Designing a minibinder for an Exiguobacterium HipA domain-containing protein

The target is a HipA domain-containing protein from Exiguobacterium.

Target sequence: MIDVTDWELIGYGEDSTLEKEELKNKEGEQYLIKYPRIFEVGSSWEDVTEKVAAQTGTLIGLDMMKVQIVFRNNRRGCLLRNFVDDYKADNAFPGAFLLQAECPDMYKKVQERTMKGTVLIEYAFEMLTNLSVWKIIKKDFIYMILFDLVIGNQDRHPYNWSLLYRGDEVMMSPLYDNGAALGFRFEDEKIEELLKDQSKRNKYYKNTKVKFGLCEKSQVKMMDLYTFLYVDFYDEVKEFNKKIENFDFNSFSHQIEENCYLSRTQKKWLNQVIVERIEVLTQLFQEREG

Starting binder sequence: MLSLEESLAEAKKYQSQFQGMRTVEVELETQSGEKIPAAGFARKDQSLERTAKRTAALLPKFKKVKVSYDGETVEVENPPQ

In silico complex, binder last:
């Protein structure tokens, strides 16, 4: 396991309750280490789910932030490659900047929590599709929110996706901050319960709720969002479905087994949950195809 | 619409995701003269003039883009559409 205790500390996260430190390695490359949240009973394993989410997205063929599990001063955390530095980006525009700039009244209304379900989805997408950059980001944005359904990402709020200037080109950043996913708060006892009971696992998958990049607090159900995307973004949904139908489970399982910091129960869970969440999505597509 | 202060406060919460960048104040002027505040991120060594030009290019329907940081301000205009 990599130990980064000797790496240069160049800063701390600003105005954040999460413990994180800004680091520079000996080659001058910039990183961020995030430590898992501590609760009254235990801590989350979201440092590991952050890495596994990135591995999953890479195997699907998405551009993902680089993540490693490391130790620093006897604490485990996820080491995140600074994508601004890695990509030599000059500017970053979070989704929140774009939405507030071009759709300020709609953006405020979405955040007021007065709309739910399909009504919220339709209004939020009307807002999104009014962005000047929409044609540039459309495919990557739709893939991002479908990826969030694969991993059950609970926290894709408008600051958790961004555009970059890389040279003179505008592009979506690698996907980042994916760790609130894959049962990141489940302790081994809860996981063991779920592993024994297909009905409970199916309920867990069907109860997936997401912010889909447009909500600060509100969430919508996976079924409502997927149905909307299938109707309004069929080409993107169809192509994404092909990617997950071809998911390389052998490579995924090999990567999971190489993680020496995972319990045997967590390894079983990650293999089961990724297989079954992908099956849920491919089944949703197949059912609609008729 | 968020105020400028609200936009800056929100952006500051996520500064660590954009290491090596600074939060800049942005004011966007519509064709009708309405002014919309926002907050963005740019590398600390990028001139405010370049930041303003790139923001304006990204948002071509706005007539003017004004960018401010640490008491300095730069304004650029988009070509007529």
């Amino acid at each position: 396991m990599i130990d980064v205790t000797d790496w240069e500390l160049i800063g701390y996260g600003e105005d954040s309750t999460l413990e994180k430190e800004e680091l520079k390695n000996k080659e001058g490359e910039q990183y961020l280490i995030k430590y898992p949240r501590i609760f009254e009973v235990g801590s989350s394993w979201e440092d590991v789910t952050e890495k596994v989410a990135a591995q999953t997205g890479t195997l699907i063929g998405l551009d993902m932030m680089k993540v490693q599990i490391v130790f620093r001063n006897n604490r485990r955390g996820c080491l995140l490659r600074n994508f601004v530095d890695d990509y030599k980006a000059d500017n970053a525009f979070p989704g929140a900047f774009l939405l507030q700039a071009e759709c300020p009244d709609m953006y405020k209304k979405v955040q007021e929590r007065t709309m739910k379900g399909t009504v919220l989805i339709e209004y939020a997408f009307e807002m999104l599709t009014n962005l000047s950059v929409w044609k540039i980001i459309k495919k990557d944005f739709i893939y991002m929110i479908l990826f969030d359904l694969v991993i059950g990402n609970q926290d894709r709020h408008p600051y958790n996706w961004s555009l970059l200037y890389r040279g003179d080109e505008v592009m979506m950043s690698p996907l980042y901050d994916n760790g609130a996913a894959l049962g990141f708060r489940f302790e081994d006892e809860k996981i063991e319960e779920l592993l024994k009971d297909q009905s409970k696992r199916n309920k867990y998958y069907k109860n997936t709720k997401v912010k889909f990049g447009l909500c600060e607090k509100s969430q919508v159900k996976m079924m409502d969002l997927y149905t909307f995307l299938y109707v309004d973004f069929y080409d993107e949904v169809k192509e994404f479905n092909k990617k997950i139908e071809n998911f390389d489970f052998n490579s995924f399982s090999h990567q999971i087994e190489e993680n020496c910091y995972l319990s045997r129960t967590q390894k079983k869970w990650l293999n089961q949950v990724i297989v079954e969440r992908i099956e849920v999505l491919t089944q949703l597509f197949q059912e609609r195809e008729g | 619409m968020l105020s400028l202060e609200e936009s800056l406060a929100e952006a500051k919460k996520y500064q660590s995701q954009f290491q090596g960048m600074r939060t800049v104040e942005v004011e966007l002027e519509t064709q009708s003269g309405e002014k919309i505040p926002a907050a963005g991120f740019a590398r600390k060594d990028q001139s405010l003039e370049r930041t303003a030009k790139r923001t304006a290019a990204l948002l071509p329907k706005f007539k003017k883009v004004k960018v401010s940081y640490d008491g300095e301000t730069v304004e650029v205009e988009n070509p007529p559409q």

All structures and outcomes here are computed predictions, not laboratory measurements.

1. What happens when the binder takes two replacements, alanine 11 to lysine and phenylalanine 41 to glutamate? Helical Ala11 grazes the target's Tyr159, while strand residue Phe41 rests on target Ala92 and Pro94 and pairs backbones with Ala92. The step is predicted to impair binding severely. No reliable bound arrangement emerges. Charges may suit this nonpolar patch poorly, though either replacement could be responsible.

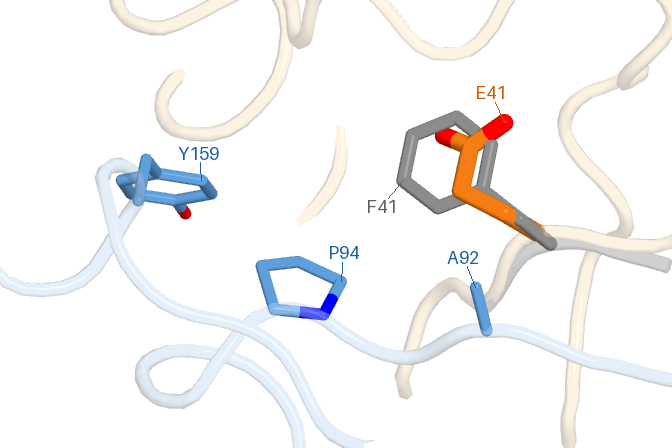
Phenylalanine 41 to glutamate near target Ala92, Pro94 and Tyr159, with the old side chain gray, the new orange and target residues blue. Each close-up shows one of several predicted models, with close polar atoms joined by dashes; the text goes by what most predictions agree on, which may be fewer bonds.

2. How does glycine 20 to alanine fare? This binder loop residue only brushes the target's Gln30. The variant underperforms in silico. Alanine makes glancing contact with target Gln30, Asn82, Val84 and Asp85, so the loop may need glycine's backbone freedom more than an added methyl group.

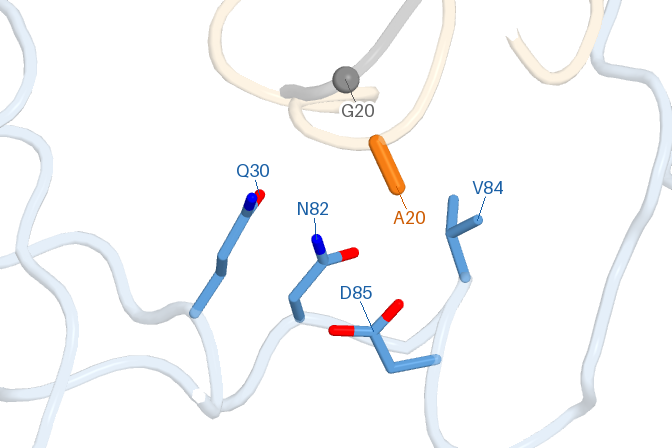
Glycine 20 to alanine near target Gln30, Asn82, Val84 and Asp85.

3. What about alanine 11 to valine with alanine 38 to serine? Binder Ala11 skims target Tyr159, and strand residue Ala38 lies against target Phe97. Predicted binding is essentially unchanged. Val11 reaches Phe97 as Ser38 eases away from it, so a gain and a loss may cancel.

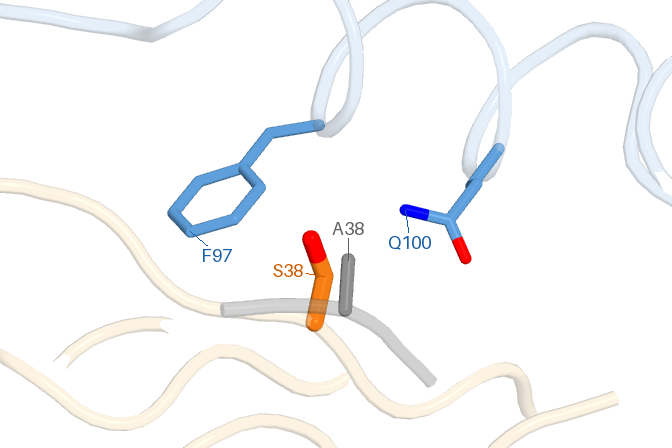
Alanine 38 to serine near target Phe97 and Gln100.

4. What does glycine 20 to threonine do? In the parent sequence, still the starting binder, Gly20 just reaches target Gln30. This variant is predicted to bind worse. Threonine only brushes target Gln30, Asn82 and Val84, again suggesting that a side chain constrains the loop for little return.

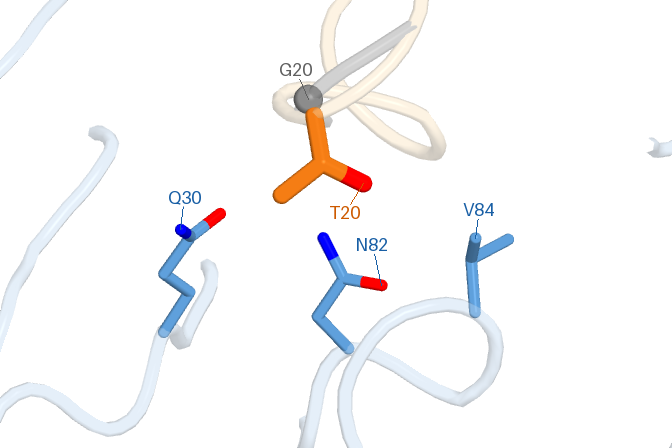
Glycine 20 to threonine near target Gln30, Asn82 and Val84.

5. What follows from arginine 43 to histidine and arginine 54 to tyrosine? On the binder's second strand, Arg43 touches target Ala89 and pairs backbones with Asp90. On its second helix, Arg54 forms salt bridges to target Asp90 and Asp168 and hydrogen bonds to Asn91, Tyr165 and Gly167. The pair is predicted to impair binding. His43 keeps the backbone pairing, but Tyr54 merely leans on Asp90, Asn91 and Tyr165. Lost polar bonds may contribute, though neither replacement is isolated.

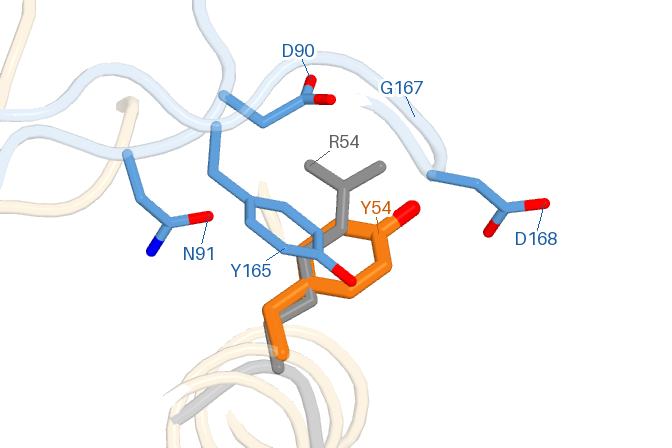
Arginine 54 to tyrosine near target Asp90, Asn91, Tyr165 and Asp168.

6. Does methionine 1 to histidine make a difference? The binder's first residue rests on target Pro104. The variant performs about equally in silico. Histidine keeps that contact, suggesting a tolerant chain end.

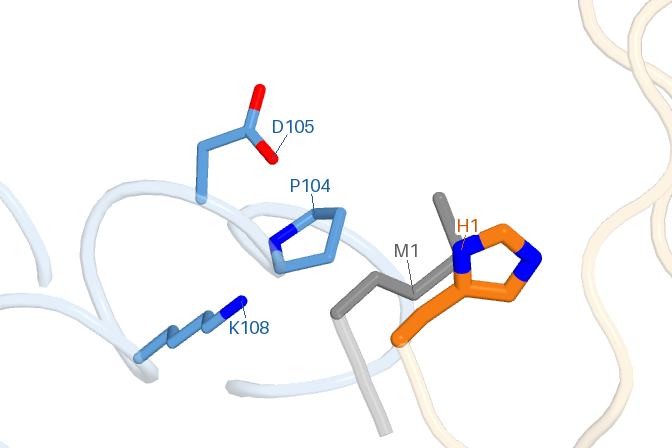
Methionine 1 to histidine near target Pro104, Asp105 and Lys108.

7. How about valine 26 to methionine with phenylalanine 41 to serine? On the binder's strands, Val26 meets target Phe97 and Phe41 covers target Ala92 and Pro94. The design is predicted to bind much worse. Met26 leaves Phe97 and only grazes target Phe93, while Ser41 keeps the backbone bond to Ala92 but loses Pro94. Reduced hydrophobic contact at either site could explain it.

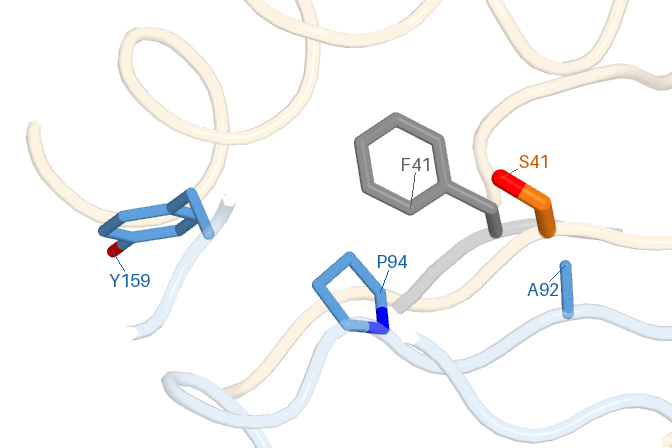
Phenylalanine 41 to serine near target Ala92, Pro94 and Tyr159.

8. What comes of alanine 11 to phenylalanine and alanine 42 to isoleucine? Binder Ala11 lightly touches target Tyr159, as strand residue Ala42 does target Asp90 and Asn91. The pair underperforms heavily in silico. Ile42 adds little, and Phe11 reaches target Pro94, Phe97 and Tyr159. Binder Phe18 loses Pro94, however, so the added bulk may displace existing contacts.

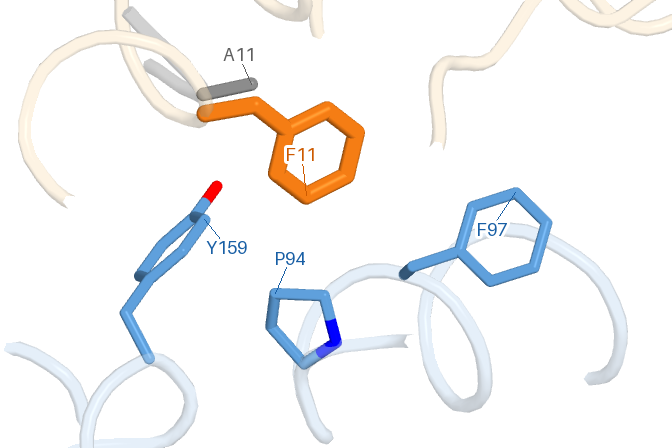
Alanine 11 to phenylalanine near target Pro94, Phe97 and Tyr159.

9. What is the effect of arginine 54 to glutamine? The binder's arginine bridges target Asp90 and Asp168 and hydrogen-bonds to Asn91, Tyr165 and Gly167. The replacement is predicted to improve binding and joins the parent sequence. Gln54 gives up the salt bridges but holds Asn91 and Tyr165, while the backbones of binder Met1 and Leu2 gain bonds to target Asp105 and Gln100. A shorter, neutral side chain may let the binder settle differently, although the local contacts alone do not explain the gain.

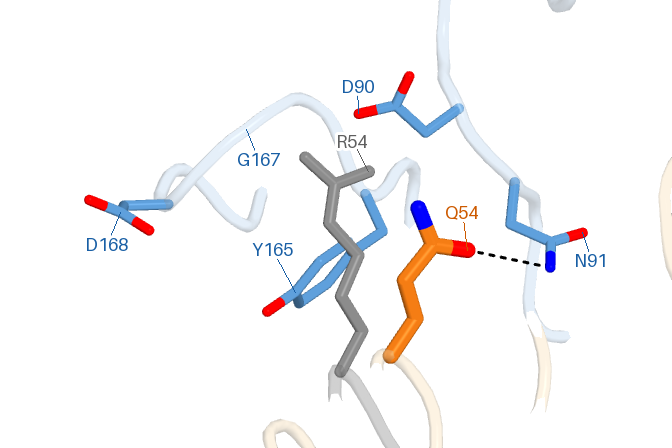
Arginine 54 to glutamine near target Asp90, Asn91, Tyr165 and Asp168.

10. What if lysine 13 to leucine accompanies glutamine 54 to asparagine? Lys13, in the binder's first helix, skims target Glu14, and Gln54 engages target Asn91 and Tyr165. The variant is predicted to bind worse. Both new residues keep those contacts, leaving the cause unclear. Asparagine's shorter reach or the lost positive charge near Glu14 might matter.

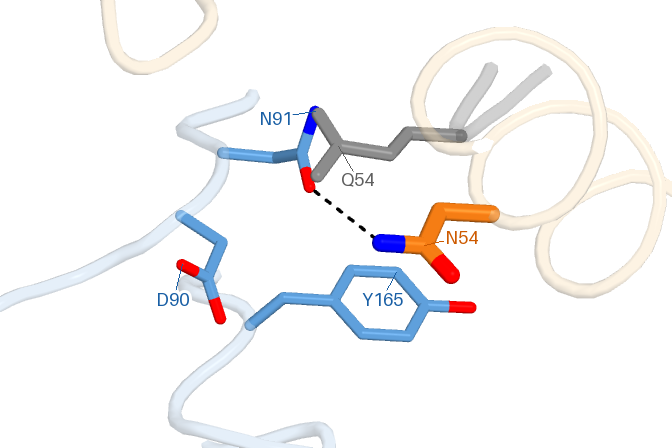
Glutamine 54 to asparagine near target Asp90, Asn91 and Tyr165.

11. How does the design respond to alanine 11 to glycine? In the current parent sequence, Ala11 sits against target Tyr159. The replacement is predicted to impair binding sharply. Gly11 has no lasting target contact, and the backbone bonds from binder Met1 and Leu2 disappear. Glycine removes a methyl group and probably loosens the helix.

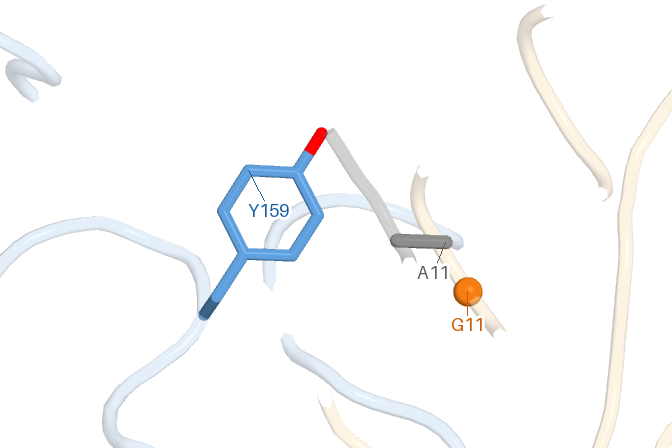
Alanine 11 to glycine near target Tyr159.

12. Where do phenylalanine 18 to arginine and leucine 28 to isoleucine lead? Binder loop residue Phe18 lies on target Ala92 and Ser162, and strand residue Leu28 on target Ala101. The design underperforms by a wide margin in silico. Ile28 retains Ala101, while Arg18 leaves Ala92 and hydrogen-bonds to target Tyr159, Ser162 and Tyr176. Those bonds may not repay burying a charge in place of a ring, though Ile28 could also contribute.

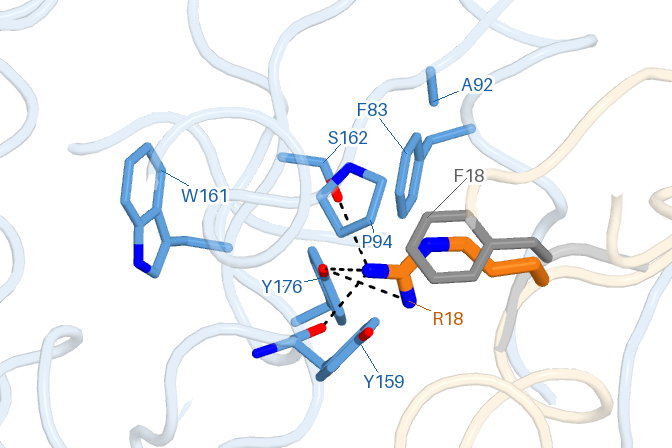
Phenylalanine 18 to arginine near target Phe83, Ala92, Tyr159, Ser162 and Tyr176.

13. What results from lysine 13 to arginine with leucine 58 to histidine? Binder Lys13 grazes target Glu14, and Leu58, in the second helix, nestles among target Phe93, Val133 and Val170. The step is predicted to impair binding. Arg13 reaches target Asp15 and Lys20, while His58 keeps Phe93 and meets Tyr165 but loses both valines. A polar ring may fit this hydrophobic pocket poorly, but the effects cannot be separated.

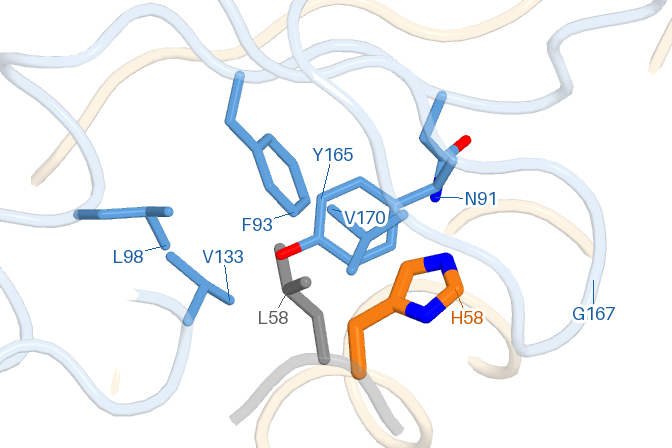
Leucine 58 to histidine near target Phe93, Val133, Tyr165 and Val170.

14. How do glycine 40 to alanine and phenylalanine 41 to tyrosine play out? On the binder's second strand, Gly40 brushes target Phe97, and Phe41 now touches target Pro94 and Tyr159. The pair outperforms the parent sequence in silico and is carried forward. Ala40 fits against target Phe93 and Phe97, while Tyr41 covers Ala92 and Pro94 and restores the backbone bond to Ala92. Filling a small gap while keeping an aromatic ring plausibly helps, though neither replacement can be credited alone.

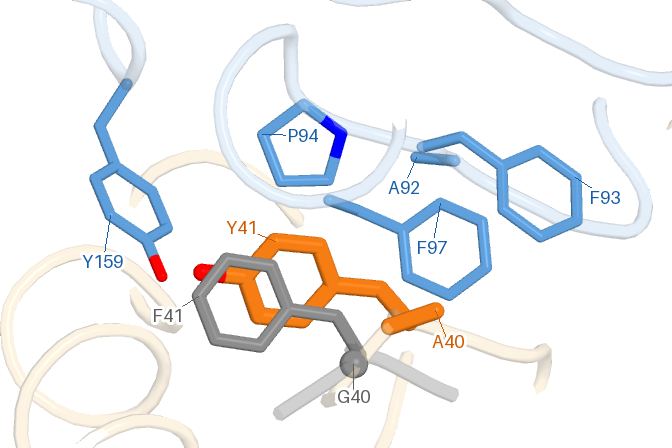
Glycine 40 to alanine and phenylalanine 41 to tyrosine near target Ala92, Phe93, Pro94 and Phe97.

15. What does alanine 11 to valine do by itself? Binder Ala11 is again only just in reach of target Tyr159. The variant is predicted to bind worse. Valine presses on Tyr159, but binder Met1 loses target Pro104 and Leu2 loses target Gln100. A branched side chain, less suited to helices, may shift the start of the chain.

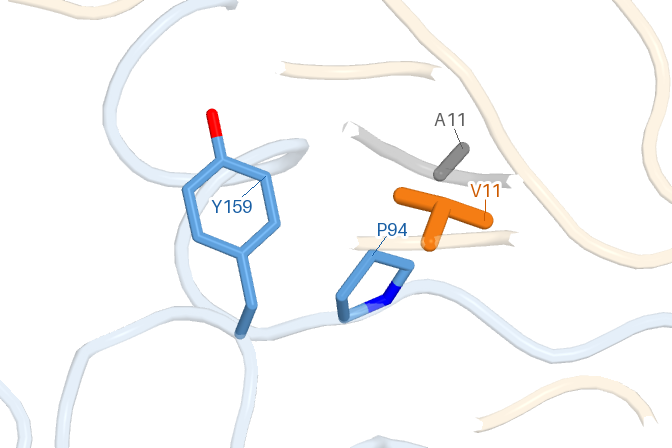
Alanine 11 to valine near target Pro94 and Tyr159.

16. And what of arginine 43 to tyrosine with phenylalanine 62 to threonine? Binder Arg43 pairs backbones with target Asp90, and loop residue Phe62 rests on target Ala101 and Glu102. Predicted binding stays about level, and the parent sequence is retained. Tyr43 keeps the pairing and adds target Val84, perhaps offsetting Thr62's lack of persistent contact.

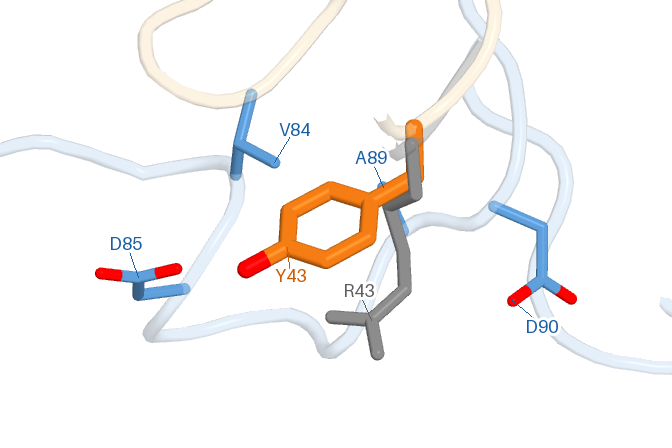
Arginine 43 to tyrosine near target Val84, Asp85, Ala89 and Asp90.

The best design comes from step 14 and carries Ala40, Tyr41 and Gln54. It is predicted to bind far better than the starting binder, with a confidently modelled interface.

Final binder sequence: MLSLEESLAEAKKYQSQFQGMRTVEVELETQSGEKIPAAAYARKDQSLERTAKQTAALLPKFKKVKVSYDGETVEVENPPQ

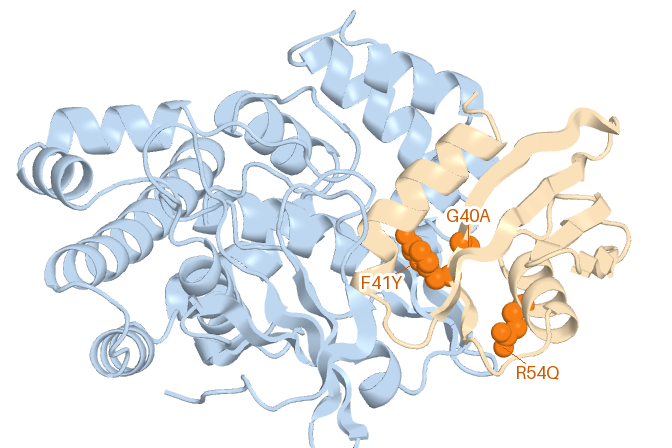
The final complex, with the target pale blue, the binder pale orange and side chains that differ from the start as orange spheres.

What does this target want from a binder? The predictions favor a strand that pairs backbones with target Asp90 and Ala92, surrounded by nonpolar contacts. On the binder, that means aromatic rings at 18 and 41 around target Ala92, alanine at 40 against Phe93 and Phe97, valine at 26 against Phe97, and leucine at 58 in the Phe93, Val133 and Val170 pocket. Several of these preferences rest on paired replacements and remain tentative. Binder position 54 does best with glutamine, hydrogen-bonding to target Asp90 and Asn91, while positions 1 and 43 appear more forgiving.

The predictions argue against adding a side chain at binder Gly20, moving away from alanine at 11, or putting charged or small polar residues on the hydrophobic patches. Extra contacts do not guarantee better predicted binding, especially when they displace existing ones.